The target is small ribosomal subunit protein uS8.

Target sequence: MKLLSQMFTTLRNGQLARKQIVLVPYSNFCWNILNVLLVHGYIQGIQKNNQTILIILKYIDGGPAIHELKQVSRSSQRVYKPWNRLNLYQQGLGIVLVSTSKGILPSAKAFEYKIGGEVLCQVF

Starting minibinder: DEDIRVYRFRDGKIVRIVVKDDDGEYVLFFNIDDEDARDLREQLKEIAREMEEIKEKVDDDPDVDRKIFRIFYRALQLLMEEVEEEEEEEQ

Folding the sequences together gives this model.
Amino acid sequence: MKLLSQMFTTLRNGQLARKQIVLVPYSNFCWNILNVLLVHGYIQGIQKNNQTILIILKYIDGGPAIHELKQVSRSSQRVYKPWNRLNLYQQGLGIVLVSTSKGILPSAKAFEYKIGGEVLCQVF
Amino acid sequence: DEDIRVYRFRDGKIVRIVVKDDDGEYVLFFNIDDEDARDLREQLKEIAREMEEIKEKVDDDPDVDRKIFRIFYRALQLLMEEVEEEEEEEQ
Repeated sequence: MKLLSQMFTTLRNGQLARKQIVLVPYSNFCWNILNVLLVHGYIQGIQKNNQTILIILKYIDGGPAIHELKQVSRSSQRVYKPWNRLNLYQQGLGIVLVSTSKGILPSAKAFEYKIGGEVLCQVF
Repeated sequence: DEDIRVYRFRDGKIVRIVVKDDDGEYVLFFNIDDEDARDLREQLKEIAREMEEIKEKVDDDPDVDRKIFRIFYRALQLLMEEVEEEEEEEQ
């Protein structure tokens, strides 16, 4: 969770400064989250080695592709939901990421597969 | 001395570039879903300019493996070559 919150801070600050590229320490957890963001069009690219992830930020119509990053589960208070409670996260724009036994999935996919998990964040 | 492989996924919208050498593996994913060839070329040029700025800022940072920048630049060159080939087809 520490690396995740650091990554979100880096993403927010990078977008506010209109950077094209930001760097975060490598972690498989962060890498997997970034892959979901990439597929959903919130970032333009990612590159890794054993030590570092390079993130290519994305801008649409002069603004950042990521409007908001809300961390839901924190080390001080973890948030776990069964699959049938994940539809509550589908009422807004954007996606909610859930850590499941099948990997990190958007809440809509976790609900469709009937798999619960830890609700990591909401991205809008 | 480097093994470079390029893969395309999701109808060619996501490009995966893998570079392997003796020291490790570098993986880049790039999403071109909403780009045409001319917009992508301009974006890649802007990324290359910022790459040089970041490289200078982290020059003395021991926690950053500078090889990631070298591999990133090579990946950008491969992408730019593909964009140039597409533009030549229109002439």

Nothing here has been measured: every structure and every effect on binding is a computed prediction.

The first design carries L28D/F29M, in the binder's third strand. Leu28 rests against the target's Gln47, while Phe29 touches the target's Trp31, Leu38 and Ile46 and forms a backbone hydrogen bond with Ile46. Engineered into the starting binder, the pair greatly loosens predicted binding. No reliable bound arrangement emerges. Burying a charge at 28 may be costly, but the swaps cannot be judged separately. The starting binder remains the parent, the design on which new swaps are made.

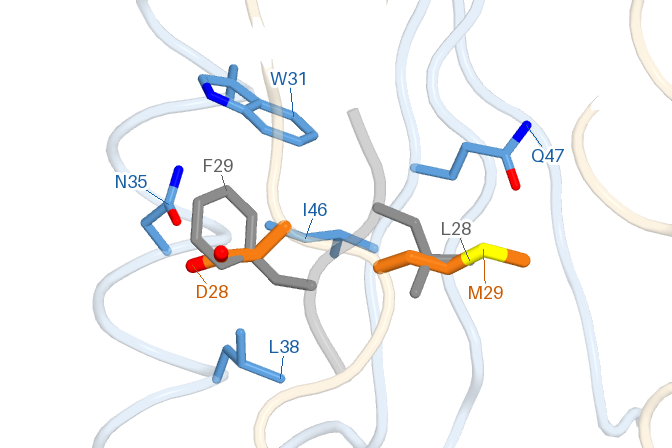
L28D/F29M overlaid on the parent's pose near target Trp31, Leu38, Ile46 and Gln47, with old side chains gray, new ones orange and target residues blue. Only one of the repeated predictions is pictured each time, with dashes for its possible hydrogen bonds; a bond that most other predictions lack is treated as absent in the text.

F72Y alters the binder's second helix, where Phe72 lies against target Ile21, Gln47, Leu54 and Ile56. Bearing this swap, the binder is predicted to bind much less strongly, and it cannot be placed with confidence. Tyrosine adds only a hydroxyl, so this largely hydrophobic patch probably lacks room or a partner for a polar group there. The parent keeps Phe72.

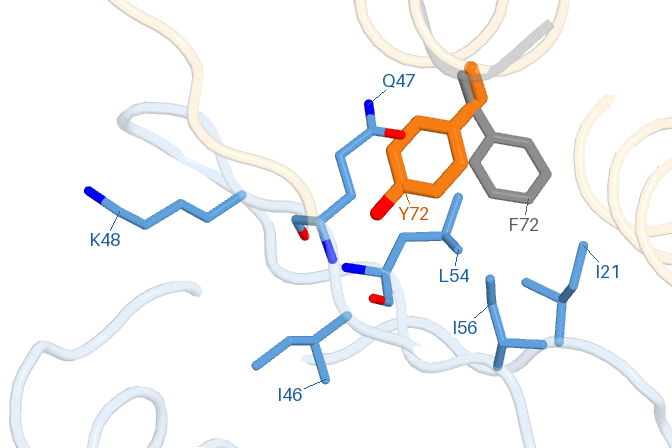
F72Y overlaid on the parent's pose, near target Ile21, Gln47, Leu54 and Ile56.

V27L enlarges a binder strand residue that touches target Lys48 and pairs with its backbone. In a word, the prediction is worse. Leu27 keeps both contacts and reaches target Trp31, while binder Asp34 loses its salt bridge to target Lys58. Leucine suits strands less well than valine, which may matter, but the contacts offer no clear explanation. Valine stays.

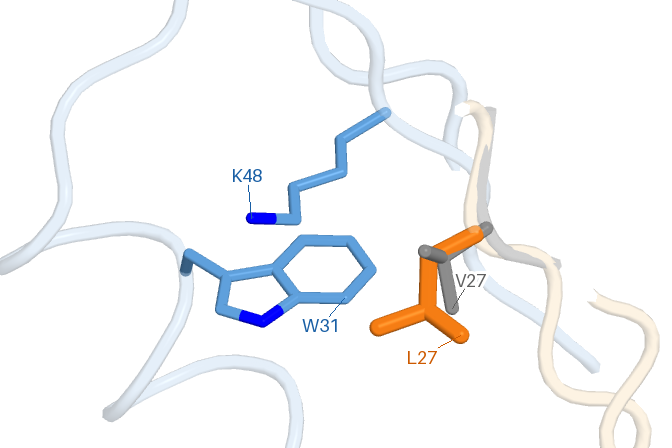
V27L beside target Trp31 and Lys48.

D63K reverses the charge of a binder loop residue that only grazes target Gln51 and Thr52. The swap leaves predicted binding essentially unchanged. Lys63 is just as peripheral, so its charge probably matters little. The parent stands.

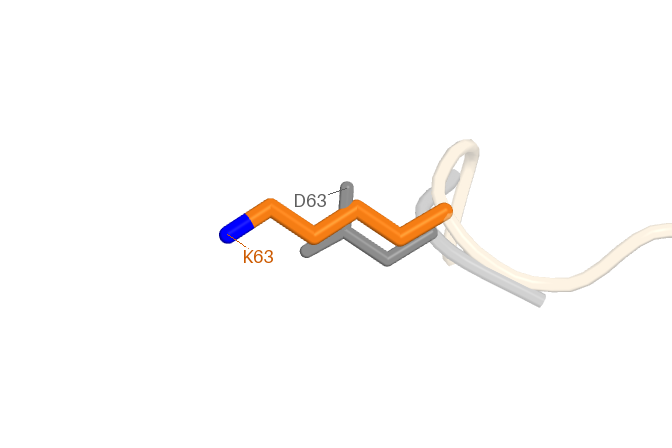
D63K, with no target residue near enough to draw.

In E25F/E35Q, the binder's strand residue Glu25 starts at the fringe of target Lys48 and Asn49, and its loop residue Glu35 at the fringe of target Gln44. In models of the complex, this design binds about as favorably as the parent. Phe25 remains marginal, and Gln35 gains a hydrogen bond to Gln44 while the binder's Asp34 loses its salt bridge to target Lys58. Gain and loss may cancel, or both may be minor. Neither swap is kept.

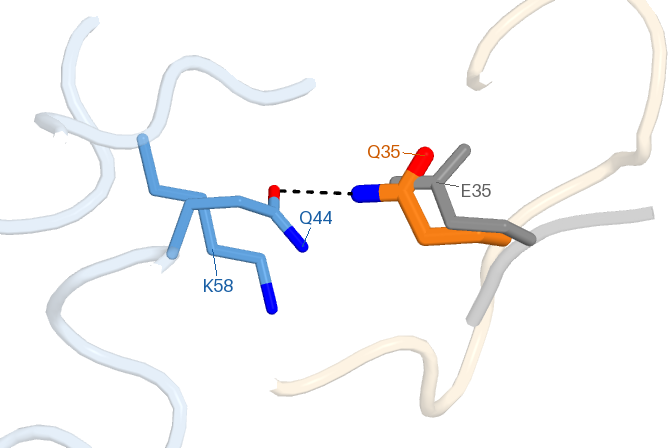
E35Q with target Gln44 and Lys58.

F72R/Q77D changes two residues of the binder's second helix: Phe72, on the target's hydrophobic patch, and Gln77, which has no lasting contact. Introduced into the parent, the pair loosens predicted binding and is dropped. Arg72 hydrogen-bonds to target Gln47 and Thr52 and still touches Leu54, but leaves Ile21 and Ile56. Binder Gln43, Asp65 and Ile68 each lose a hydrogen bond to the target. Since Asp77 stays clear of the interface, poorer hydrophobic coverage at 72 is the likelier cause.

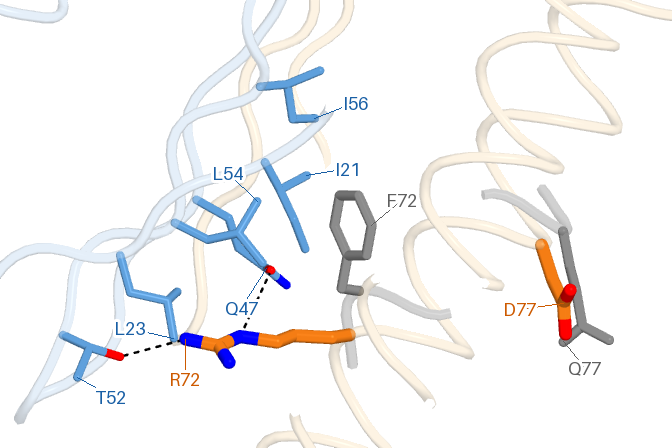
F72R/Q77D, with target Ile21, Gln47, Thr52, Leu54 and Ile56 among the residues shown.

L28G/E50A trims two binder side chains. Leu28 touches target Gln47, and Glu50, in the first helix, lies along target Lys19 and Gln20 and hydrogen-bonds to the Gln20 backbone. With these swaps, the binder is expected to bind less strongly. Gly28 hardly reaches the target, and Ala50 touches Gln20 and Ile21 without the hydrogen bond. Binder Phe29 and Phe30 also lose packing against target Ile46 and Gln44, respectively. Glycine may leave a gap and slacken the strand, though alanine could share the blame. Both swaps are discarded.

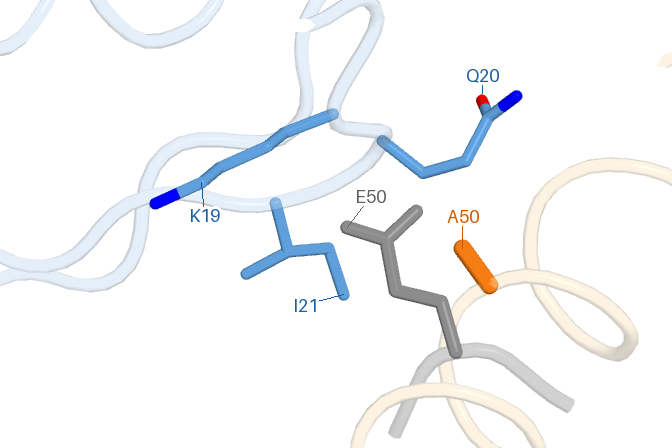
E50A beside target Lys19, Gln20 and Ile21.

D65Q replaces a binder loop residue that hydrogen-bonds to target Asn49. The one-word summary of the prediction is neutral. Gln65 makes no persistent contact, while binder Glu46 and Phe69 now touch target Gln20 and Leu54, respectively. The lost bond is either worth little or offset by these gains. The parent is unchanged.

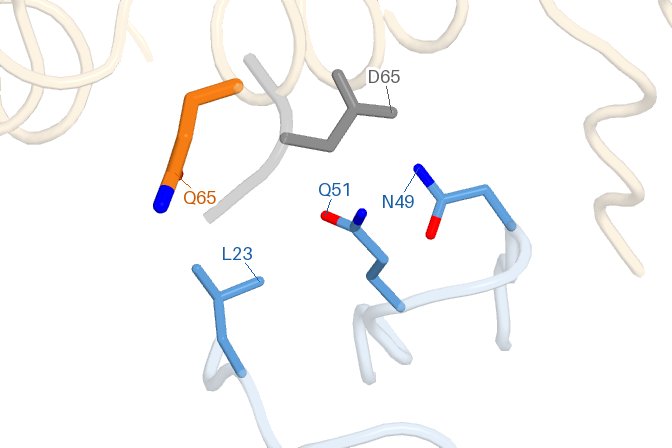
D65Q near target Leu23, Asn49 and Gln51.

F29I/E46R combines a swap at binder Phe29, which meets target Trp31, Leu38 and Ile46, with one at Glu46, a first-helix residue without a stable contact. The pair strengthens predicted binding, and this design becomes the parent. Ile29 keeps all three partners and the backbone hydrogen bond, Arg46 stays off the target, and binder Phe30 loses touch with target Gln44. The contacts therefore do not explain the gain. Isoleucine's branched side chain may suit the strand, or arginine may act indirectly, but neither swap is tested alone.

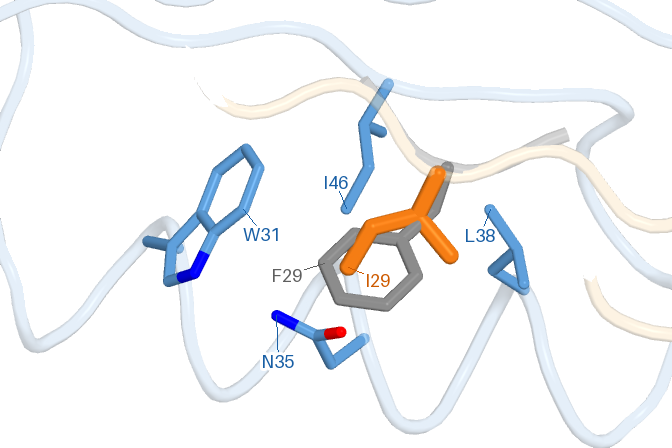
F29I against target Trp31, Asn35, Leu38 and Ile46.

E35Q/F72Q puts glutamine at binder Glu35, which skims target Gln44, and at Phe72, which covers the hydrophobic patch. In the modelled complex, this design binds less favorably than the parent. Gln35 hydrogen-bonds to Gln44 and nestles against it, but Gln72 retains only target Gln47 and Leu54. As with arginine, Ile21 and Ile56 lose their partner at 72, which probably accounts for the decline. The pair is not carried forward.

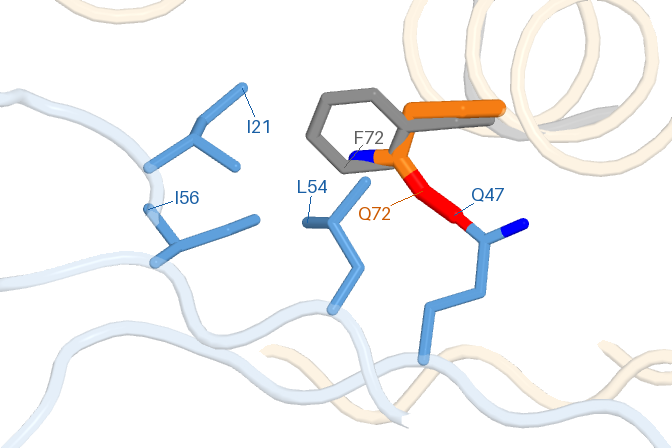
F72Q with target Ile21, Gln47, Leu54 and Ile56.

L28F places a ring where the binder's Leu28 touches only target Gln47. Built into the parent, it tightens predicted binding, giving a new parent. Phe28 keeps Gln47 and extends to target Ile56, and binder Phe30 regains target Gln44. The larger side chain likely fills space beside the hydrophobic patch, consistent with the poor showing of the designs with aspartate or glycine here.

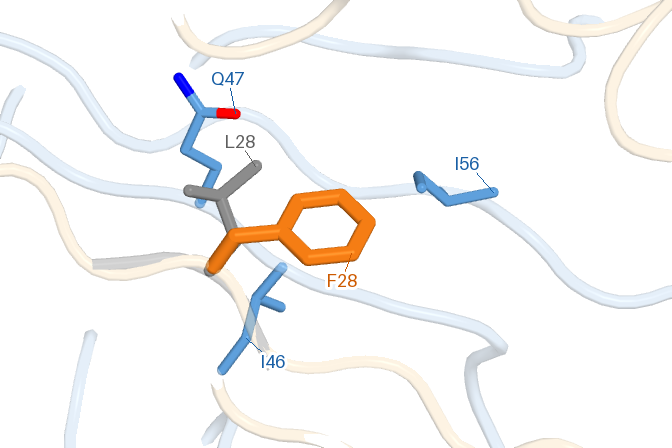
L28F beside target Ile46, Gln47 and Ile56.

R10I removes a binder loop charge that, in the current parent, sits near the like charge of target Lys109. Carrying this swap, the binder is predicted to bind with about the same strength. Ile10 merely brushes target Val39. Any repulsion was presumably weak, as is common between exposed, mobile side chains. Arg10 stays.

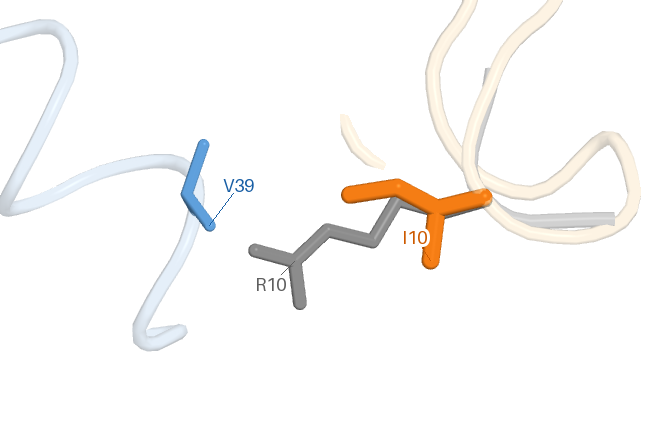
R10I near target Val39.

N31R/E50N changes two polar binder residues. Asn31, in the third strand, touches target Leu38 and hydrogen-bonds to its backbone, while its own backbone bonds to target Gln44. Glu50 lies along target Lys19 and Gln20. The predicted effect, in a word, is neutral. Arg31 preserves Asn31's contacts and adds target Gly41 and a bond to the Val39 backbone, but approaches the positive Lys58. Asn50 touches only Gln20, without a hydrogen bond, and binder Ile47 loses target Ile21. Gains and losses may balance, and the parent is retained.

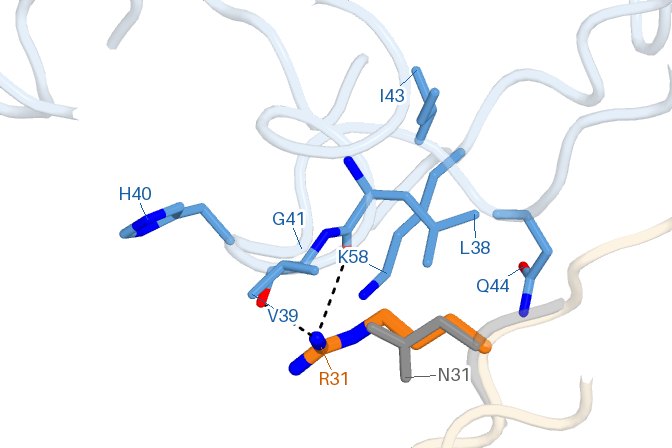
N31R with target residues including Leu38, Val39, Gly41, Gln44 and Lys58.

D65S shortens the binder residue that hydrogen-bonds to target Asn49. The swap makes little difference to predicted binding and is not adopted. Ser65 is only faintly in touch with target Asn49 and Gln51, while binder Phe72 gains a backbone hydrogen bond to target Gln47. Together with D65Q, this suggests that the Asn49 bond is dispensable.

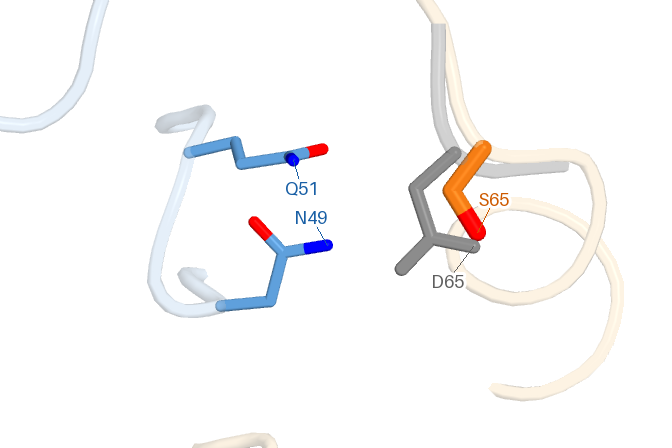
D65S near target Asn49 and Gln51.

Y26L/D33W replaces binder Tyr26, a strand residue against target Asn49, and Asp33, a loop residue that in this parent hydrogen-bonds to target Gln44 and forms a salt bridge with Lys58. In the computed complex, the design binds far less favorably than the parent and is set aside. Leu26 still meets Asn49, but Trp33 finds no lasting partner. The binder shifts, its first helix gaining contacts while Phe28, Ile29 and Phe30 each lose one. Exchanging a paired charge for a bulky ring is a plausible cause, though Leu26 may contribute.

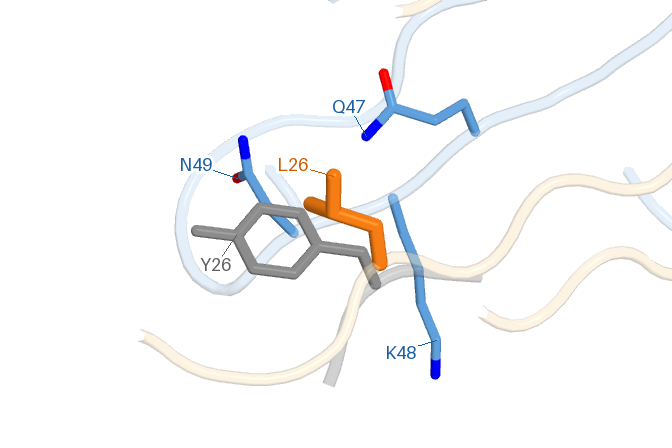
Y26L with target Gln47, Lys48 and Asn49.

R10N/D63E alters two binder loops, at Arg10 near target Lys109 and at Asp63 on the edge of target Gln51. Added to the parent, the pair roughly preserves predicted binding. Asn10 has no consistent contact and Glu63 remains marginal, supporting the view that both positions are permissive. Neither swap is kept.

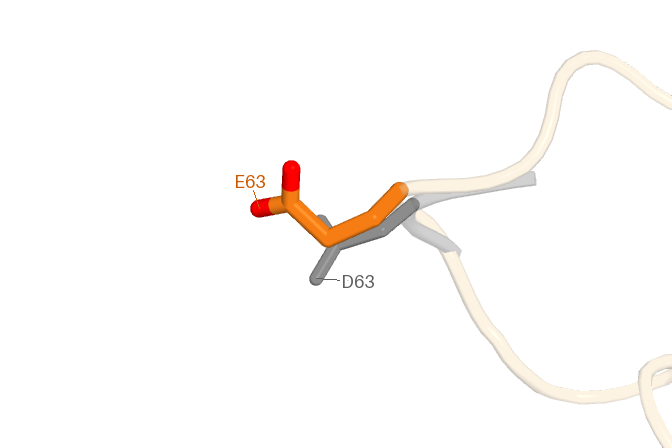
D63E, with no target residue within drawing range.

F28L/N31Q restores leucine where binder Phe28 touches target Gln47 and Ile56, and lengthens Asn31, which grips target Leu38 and Gln44. With both swaps, the binder is predicted to bind much less strongly. Leu28 gives up Ile56, and Gln31 keeps its backbone bonds to Gln44 but loses Leu38 entirely. Binder Ile29, Gln43 and Ile47 also lose packing contacts. Leucine is already the weaker choice at 28, and the size of the drop suggests that glutamine adds a penalty, perhaps by misplacing its amide. The parent stands.

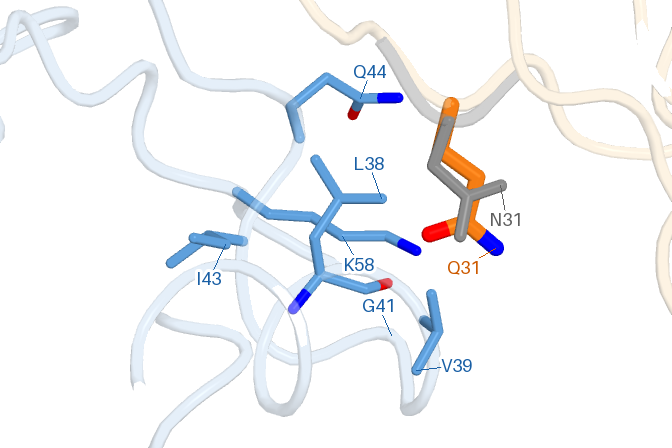
N31Q with target residues including Leu38, Gln44 and Lys58.

The best design overall carries L28F/F29I/E46R. It is predicted to bind far better than the starting binder, with a confidently modelled interface.

Final sequence: DEDIRVYRFRDGKIVRIVVKDDDGEYVFIFNIDDEDARDLREQLKRIAREMEEIKEKVDDDPDVDRKIFRIFYRALQLLMEEVEEEEEEEQ

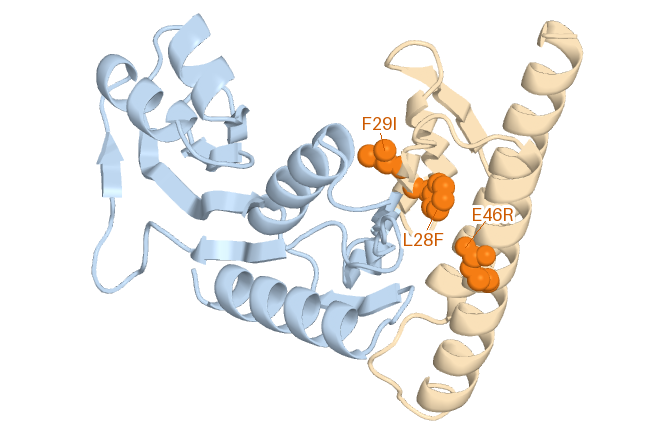
The final complex, with the target pale blue, the binder pale orange and side chains that differ from the start as orange spheres.

The predictions favor a binder whose third strand pairs, through positions 27, 29 and 31, with the target's Lys48, Ile46 and Gln44. Along that strand they prefer valine to leucine at 27, phenylalanine at 28 to reach target Ile56, and a hydrophobic residue at 29 against target Trp31 and Leu38, where isoleucine's advantage is seen only alongside binder Arg46. Position 31 appears to need a side chain that bonds to the target's Leu38 backbone, as asparagine and arginine do. From the helices, binder Ile47, Met51, Ile54 and Phe72 cover the hydrophobic surface around target Ile21, Leu54 and Ile56, with phenylalanine the best residue tried at 72.

The models argue against polar groups at binder position 72 and, less certainly because those swaps come in pairs, against glycine or aspartate at 28, glutamine at 31, and tryptophan in place of the Asp33 that pairs with target Lys58. Binder positions 10, 25, 35, 63 and 65 appear tolerant, and an extra hydrogen bond at the rim shows no sign of making up for lost hydrophobic packing.